# Substitutions in a minibinder against a DUF6292 protein

The target was a DUF6292 domain-containing protein from Pseudonocardiaceae.

Target sequence: MDIYGWHSTESALHAYAAAVTEAVPGAAQYTCDAAGTPVSAYIALDGHLPTFPDRDFALVWDERHGWGAAIETHSGEDLIMVSYLGGADPVPDPATVGRFARQLLAGGSPGQPDPPDSDRLPELPSRLLAAAGSSPAADHGPAPVL

Starting binder sequence: HEEEEEGEEEEEDEYERKKARSLIEDLEEVIERMREANAQGGYGFNPYAADRLEYKLQKRQATLDENGEINRELFYRAMEDFNR

Structure prediction before any mutation:
């Protein structure tokens, strides 16, 4: 039972990352770091970017920069960011991240080269839960009550 | 003939130097492939993506002294910026 307006960042991040993982083709596993500064997440994908067929591909998220696409160094020890989703909201719908990943896997050039940069978002847990498709007290509804 | 002996204590420093050079090589390859993809009329990355990575590459190369040796303090600071 959730107390109204009170959610841990860790549980909210897991809910959001899981929803994004389900929306992203070839993604099955994610990792979250809710204790870090900034808070971050990582999703490994099975596919490869056409330009980099010999490098593993991942999506990374953090609260300052939002989602980005990364490829691994040949050692697998580091990530090289190749595109950022961008936009004013670092916590977009999972379907938006899925489209970003599909465009990259198809050889497109979605996103932007520079990371957007923002301070820590106020009410991050609520934003993460809302993007994951959960509501704080109601299961949803097509009609707004306000 | 080699008068030098090994077993020196700087194996950890040599490992970190090799790792830093490996990252530079990866960045150079990635930048080249991005620019080739953009130039040859196929799908490619935003044309500024390669420039962004080249800026990062230049920052990492600046951690090397005039003999190509890594300044460890600058290297670790550059790695923190890269991972953000």
């Amino acid at each position: 039972m959730d107390i109204y307006g009170w959610h841990s960042t860790e549980s909210a991040l897991h809910a959001y990352a899981a929803a994004v993982t389900e929306a992203v083709p070839g993604a099955a596993q994610y990792t979250c770091d809710a204790a870090g500064t900034p808070v971050s997440a990582y999703i490994a994908l099975d596919g490869h970017l056409p330009t980099f067929p010999d490098r593993d591909f991942a999506l990374v998220w953090d609260e300052r920069h939002g989602w980005g696409a990364a490829i691994e160094t040949h050692s697998g020890e580091d990530l090289i960011m190749v595109s950022y989703l961008g936009g004013a909201d670092p916590v977009p719908d999972p379907a938006t991240v899925g489209r970003f990943a599909r465009q990259l896997l198809a050889g497109g050039s979605p996103g932007q080269p520079d990371p957007p940069d923002s301070d820590r978002l106020p009410e991050l847990p609520s934003r993460l839960l809302a993007a994951a498709g959960s509501s704080p007290a109601a299961d949803h509804g097509p009609a707004p009550v306000l | 003939h080699e008068e030098e002996e090994e077993g020196e204590e700087e194996e950890e420093d040599e490992y970190e130097r090799k790792k830093a050079r490996s990252l530079i090589e990866d960045l150079e390859e990635v930048i080249e492939r991005m620019r080739e993809a953009n130039a040859q009329g196929g799908y490619g990355f935003n044309p500024y993506a390669a420039d962004r990575l080249e800026y990062k590459l230049q920052k990492r190369q600046a951690t090397l002294d005039e003999n190509g040796e890594i300044n460890r303090e600058l290297f670790y600071r550059a790695m923190e910026d890269f991972n953000r």

All structures and outcomes here were computed rather than measured, and real binding may differ.

## Candidate 1: R21Q/R33K

In the binder's first helix, Arg21 had no stable target contact, while Arg33 lay against target Phe52 and formed a salt bridge with Asp54. R21Q/R33K was predicted to strengthen binding, and both substitutions were carried forward. Lys33 kept the Phe52 contact without the salt bridge, and Gln21 made no lasting contact, so the contacts did not explain the gain.

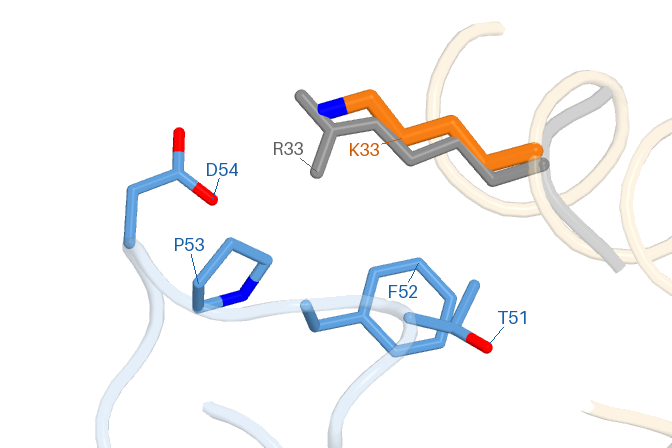
R33K near target Phe52 and Asp54, with the old side chain gray, the new one orange and target residues blue. Here and below, any dashes link polar atoms that lie close in one sampled model; only those that persist from model to model count as bonds in the text.

## Candidate 2: L23G/D26E

On the same helix, Leu23 grazed target Thr73 and Ile80. Binder Asp26 paired with target Arg55, touched Thr73 and hydrogen-bonded to the His74 backbone. Predicted binding weakened sharply relative to the best design so far. Glu26 preserved the aspartate's interactions, but binder Val30 lost contact with target Arg55. Glycine may have destabilized the helix, or the longer glutamate may have shifted it.

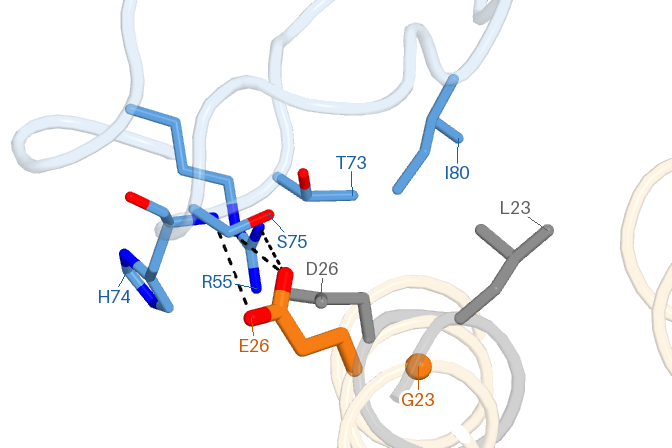
D26E and L23G beside target Arg55, Thr73, His74 and Ile80.

## Candidate 3: D26W/K56D

This candidate replaced binder Asp26, the partner of target Arg55, along with Lys56, which brushed target Met81 from the second helix. The pair was predicted to weaken binding greatly. No reliable pose emerged. Exchanging a small charged group for a bulky indole was a plausible cause, although the charge reversal at 56 could have contributed.

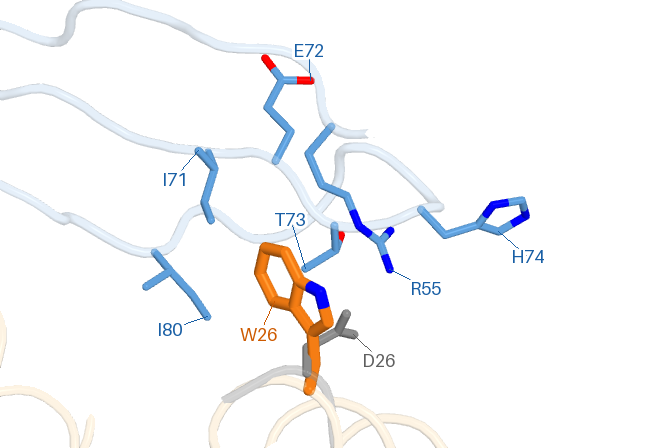
D26W with target Arg55, Thr73 and His74.

## Candidate 4: D26Q/V30L/G44F

Alongside Asp26 and its salt bridge, the substitutions affected first-helix Val30, nestled among target Phe52, Arg55, Ile71 and Ile80, and binder loop residue Gly44, which skimmed target Gly107 to Ser109. Modelled binding became much weaker, and the binder could not be placed with confidence. Lost charge, crowding around Leu30 and reduced loop flexibility were all possible reasons.

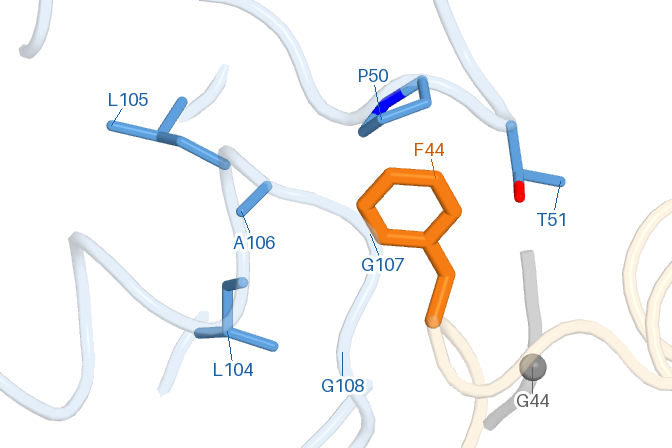
G44F, overlaid on the earlier design's pose, near target Leu104, Gly107 and Gly108.

## Candidate 5: L53N

Leu53, in the binder's second helix, rested against Ile80 on a target strand. L53N was predicted to weaken binding. Asn53 hydrogen-bonded to the backbone of target Met81 but gave up the Ile80 contact, and binder Phe45 lost touch with target Leu49. A polar group pays a price for leaving water, so the new bond probably could not replace the hydrophobic packing.

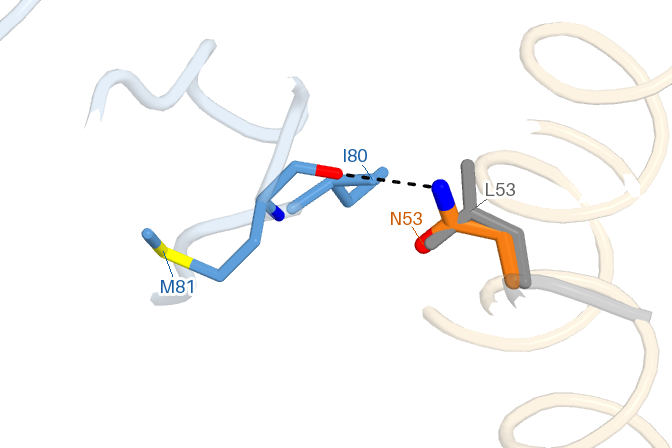
L53N beside target Ile80 and Met81.

## Candidate 6: E29Y/V30W

First-helix Glu29 formed a salt bridge with target Arg55 and a hydrogen bond with His74, while lying near the like-charged Asp54. Its neighbor Val30 occupied the site lined by target Phe52 and Ile71. With aromatic rings at both positions, computed binding weakened severely and the pose was uncertain. Tryptophan was probably too large, and tyrosine removed a charged partner for Arg55.

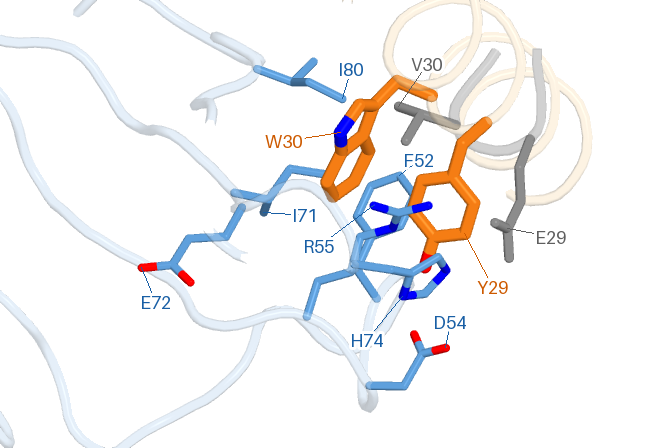
V30W and E29Y, overlaid on the earlier design's pose, with target Phe52, Arg55, Ile71 and His74.

## Candidate 7: Q21E/K33R

Binder Gln21 had no regular partner, and Lys33 leaned on target Phe52. Q21E/K33R left predicted binding essentially unchanged and was not kept. Arg33 regained the salt bridge with target Asp54, touched Thr51 and Phe52, and hydrogen-bonded to the Thr51 backbone, while binder Glu21 stayed unengaged. Either basic residue seemed acceptable at 33, suggesting that the gain in candidate 1 might have come from removing Arg21.

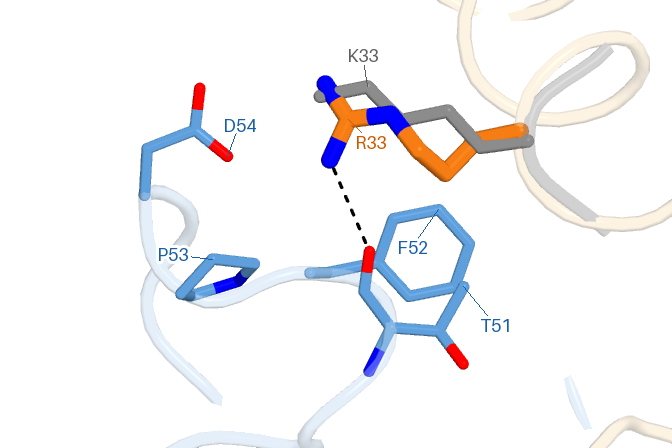
K33R near target Thr51, Phe52 and Asp54.

## Candidate 8: V30F

Here binder Val30 changed alone, amid target Phe52, Arg55, Ile71 and Ile80. Phenylalanine was predicted to weaken binding drastically, and no dependable pose was found. Because both side chains are hydrophobic, the result pointed to size and shape: this site probably had room for valine but not for a ring.

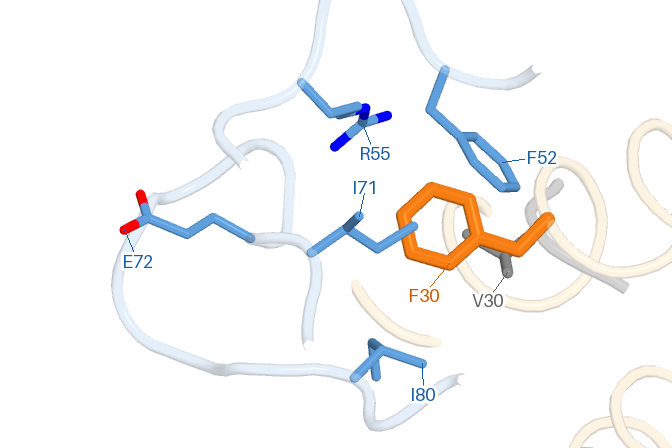
V30F among target Phe52, Arg55, Ile71 and Ile80.

## Candidate 9: M34I/A49S/F82L

Each binder helix received a substitution. Met34 contacted target Phe52 and Val82, Ala49 lightly touched target Val82 and Pro113, and binder Phe82 had no persistent contact in the best design so far. Together the substitutions strengthened predicted binding, and all were retained.

Ile34 kept the Phe52 contact, Ser49 hydrogen-bonded to the backbone of target Val82, and Leu82 settled against target Asp78 and Ile80. Binder Lys19 gained salt bridges to target Glu77 and Asp78, and binder Leu23 reached Asp78, although Val30 lost target Ile80. The binder may have seated better against this acidic loop, but no single substitution could be credited.

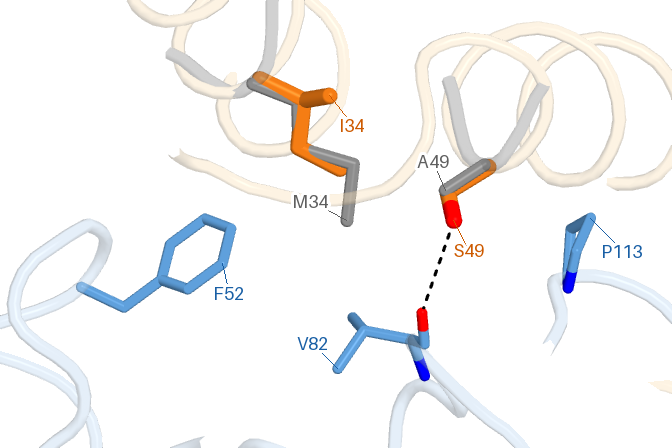
M34I and A49S with target Phe52, Val82 and Pro113.

## Candidate 10: R60M

Arg60, in the binder's second helix, made no sustained contact with the target. R60M was predicted to strengthen binding and joined the best design so far. Met60 also lacked a partner, leaving the gain unexplained by contacts. An effect on the binder's own fold was one possibility.

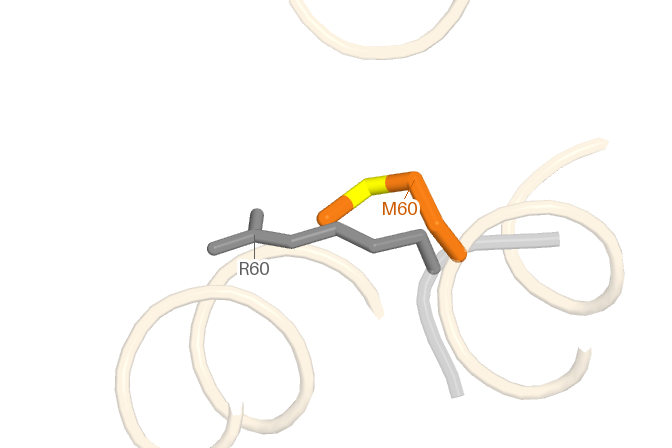
R60M, with no target residue close enough to be drawn.

## Candidate 11: K18R

Lys18 sat in the binder's first helix without a stable target partner. Expected binding was about the same with arginine, so lysine stayed. Arg18 found no partner either, consistent with a tolerant position. Binder Tyr43 lost its contact with target Gly107, apparently at little cost.

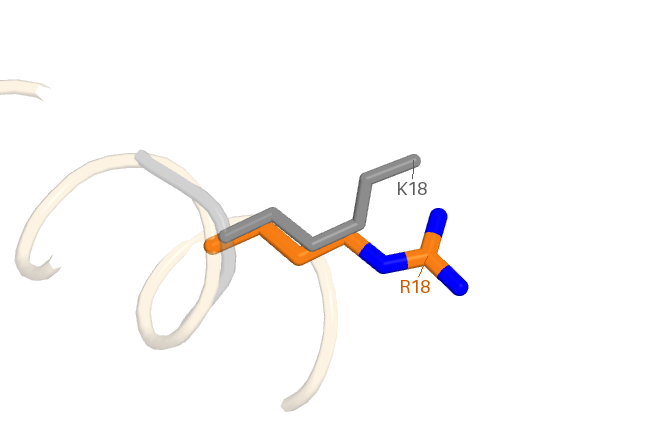
K18R, with no target residue near enough to show.

## Candidate 12: K18R/K19R

The substitution at unengaged Lys18 was now combined with one at binder Lys19, which bridged to target Glu77 and Asp78. The pair made no appreciable difference to predicted binding and was set aside. Arg18 paired with Glu77 and Arg19 with Asp78, so the same acidic partners seemed merely to have been shared out differently.

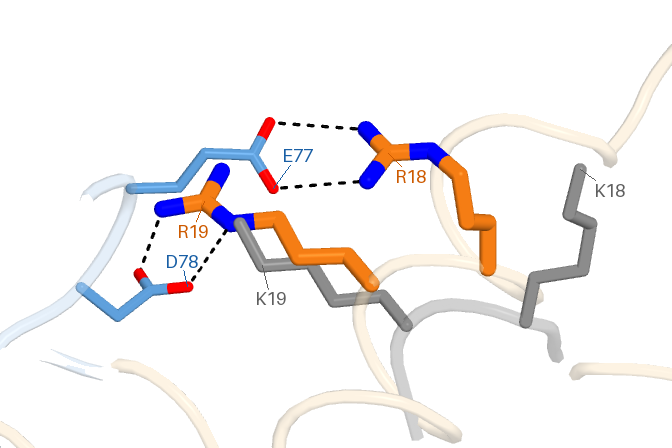
K19R and K18R beside target Glu77 and Asp78.

## Candidate 13: S49W

In the best design so far, second-helix Ser49 made only glancing contact with target Val82 and Pro113. Tryptophan weakened modelled binding. Trp49 spread across target Val82, Ser83, Gln112 and Pro113, and binder Tyr15 gained a hydrogen bond to target Glu77, but binder Arg52 lost target Pro115. The large ring may have disturbed neighboring packing more than its own contacts repaid.

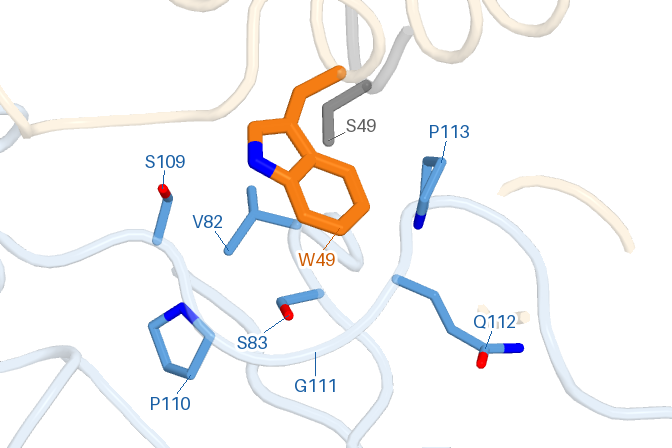
S49W with target Val82, Ser83, Gln112 and Pro113.

## Candidate 14: K33F/I34Y

Binder Lys33 and Ile34 both lay against target Phe52. Making them aromatic was predicted to weaken binding substantially. Both rings still met Phe52, and Phe33 also reached target Thr51, but binder Leu53 separated from target Ile80. The added bulk may have tilted the binder away from that strand.

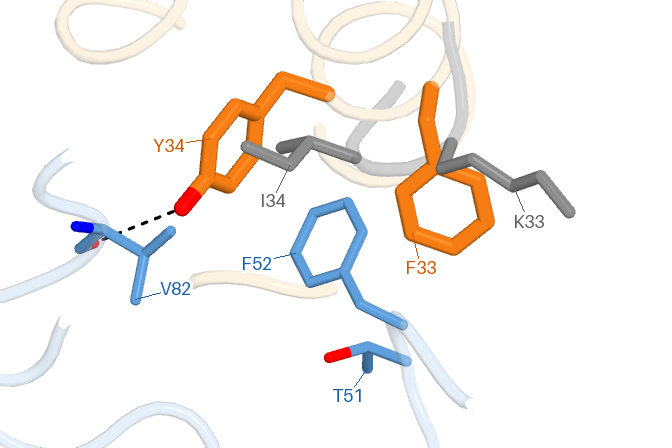
K33F and I34Y near target Thr51, Phe52 and Val82.

## Candidate 15: L23Y/D26T/L82Y

Binder Leu23 touched target Asp78, Asp26 engaged target Arg55, Thr73 and His74, and Leu82 now only brushed target Asp78 to Met81. A large loss of predicted binding followed. Tyr23 and Thr26 both reached target Ile80, but threonine lacked the aspartate's salt bridge and hydrogen bond, and Tyr82 had no stable contact. Binder Lys19 also lost its bridge to target Asp78, and Glu29 its bond to target His74. Erosion of this polar network probably outweighed the new packing.

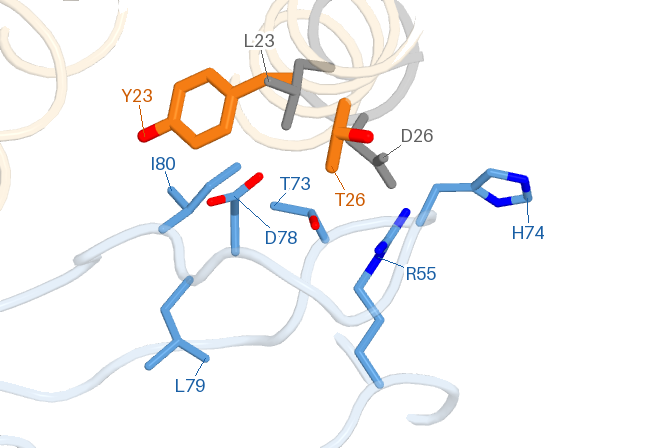
D26T and L23Y with target Arg55, Thr73, Asp78 and Ile80.

## Candidate 16: L23H/V30Y/R52H

Binder Leu23 met target Asp78, and Val30 met target Phe52, Arg55 and Ile71. Second-helix Arg52 bonded to the backbone of target Pro113, paired with Asp114 and touched Pro115. The combination was predicted to weaken binding greatly.

New hydrogen bonds nevertheless formed: His23 to target Asp78, Tyr30 to target Arg55 and the Glu72 backbone, and His52 to target Asp114. The Asp114 salt bridge disappeared, as did the bond from binder Glu29 to target His74. Those losses, or strain from a ring at 30, may have outweighed the additions.

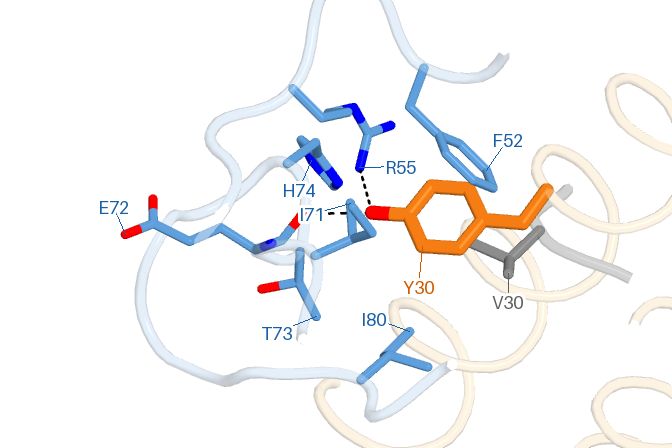
V30Y among target Phe52, Arg55, Ile71 and Glu72.

## Candidate 17: E29R/I34W/N46V

Binder Glu29 engaged target Arg55 and His74, Ile34 touched target Phe52, and loop residue Asn46 rested on target Pro113. Computed binding was far weaker after these substitutions. Arg29 only grazed the glutamate's former partners, Trp34 held no contact, and Val46 scarcely reached target Ser109. Binder Val30, Phe45 and Arg52 also lost some packing. Repulsion between Arg29 and target Arg55 was a plausible contributor, as was a poor fit for tryptophan.

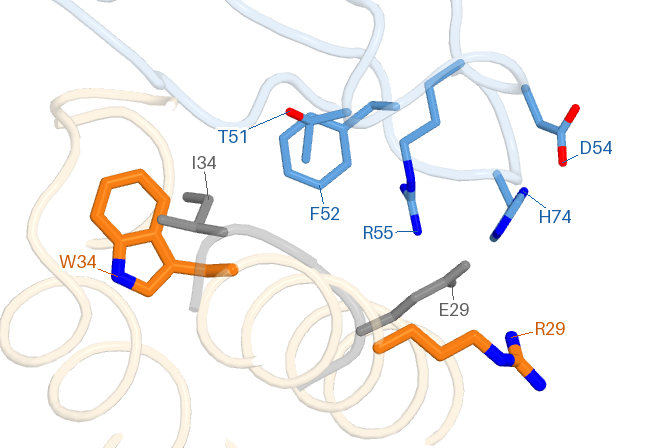
E29R and I34W near target Phe52, Asp54, Arg55 and His74.

## The final design and the target's preferences

The best design overall was candidate 10, carrying R21Q/R33K/M34I/A49S/R60M/F82L. It was predicted to bind far more strongly than the starting design, with a confidently modelled interface.

Final binder sequence: HEEEEEGEEEEEDEYERKKAQSLIEDLEEVIEKIREANAQGGYGFNPYSADRLEYKLQKMQATLDENGEINRELFYRAMEDLNR

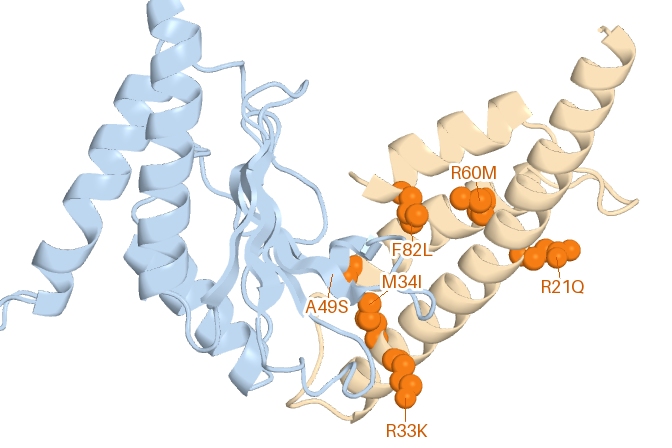
The final complex, with the target pale blue, the binder pale orange and side chains that differ from the start as orange spheres.

The predictions favored compact hydrophobic side chains at the center of the interface: binder Val30 against target Phe52 and Ile71, Ile34 against target Phe52, and Leu27 and Leu53 against target Ile80. Binder Phe45, never varied, covered a broad patch including target Leu49, Phe52, Val82 and Leu104.

Around this center, the favored designs matched the target's charges. Binder Asp26 and Glu29 faced target Arg55 and His74, Lys19 faced target Glu77 and Asp78, and Arg52 faced target Asp114. Lysine or arginine appeared acceptable at binder positions 19 and 33.

The clearest changes to avoid, each tested alone, were phenylalanine at binder position 30, tryptophan at 49 and asparagine at 53. Combined substitutions also argued, less directly, against replacing Asp26 or Glu29 and against aromatic rings at 34. Overall, the predictions favored snug side chains and intact charge pairs over bulkier residues, even when these made more contacts.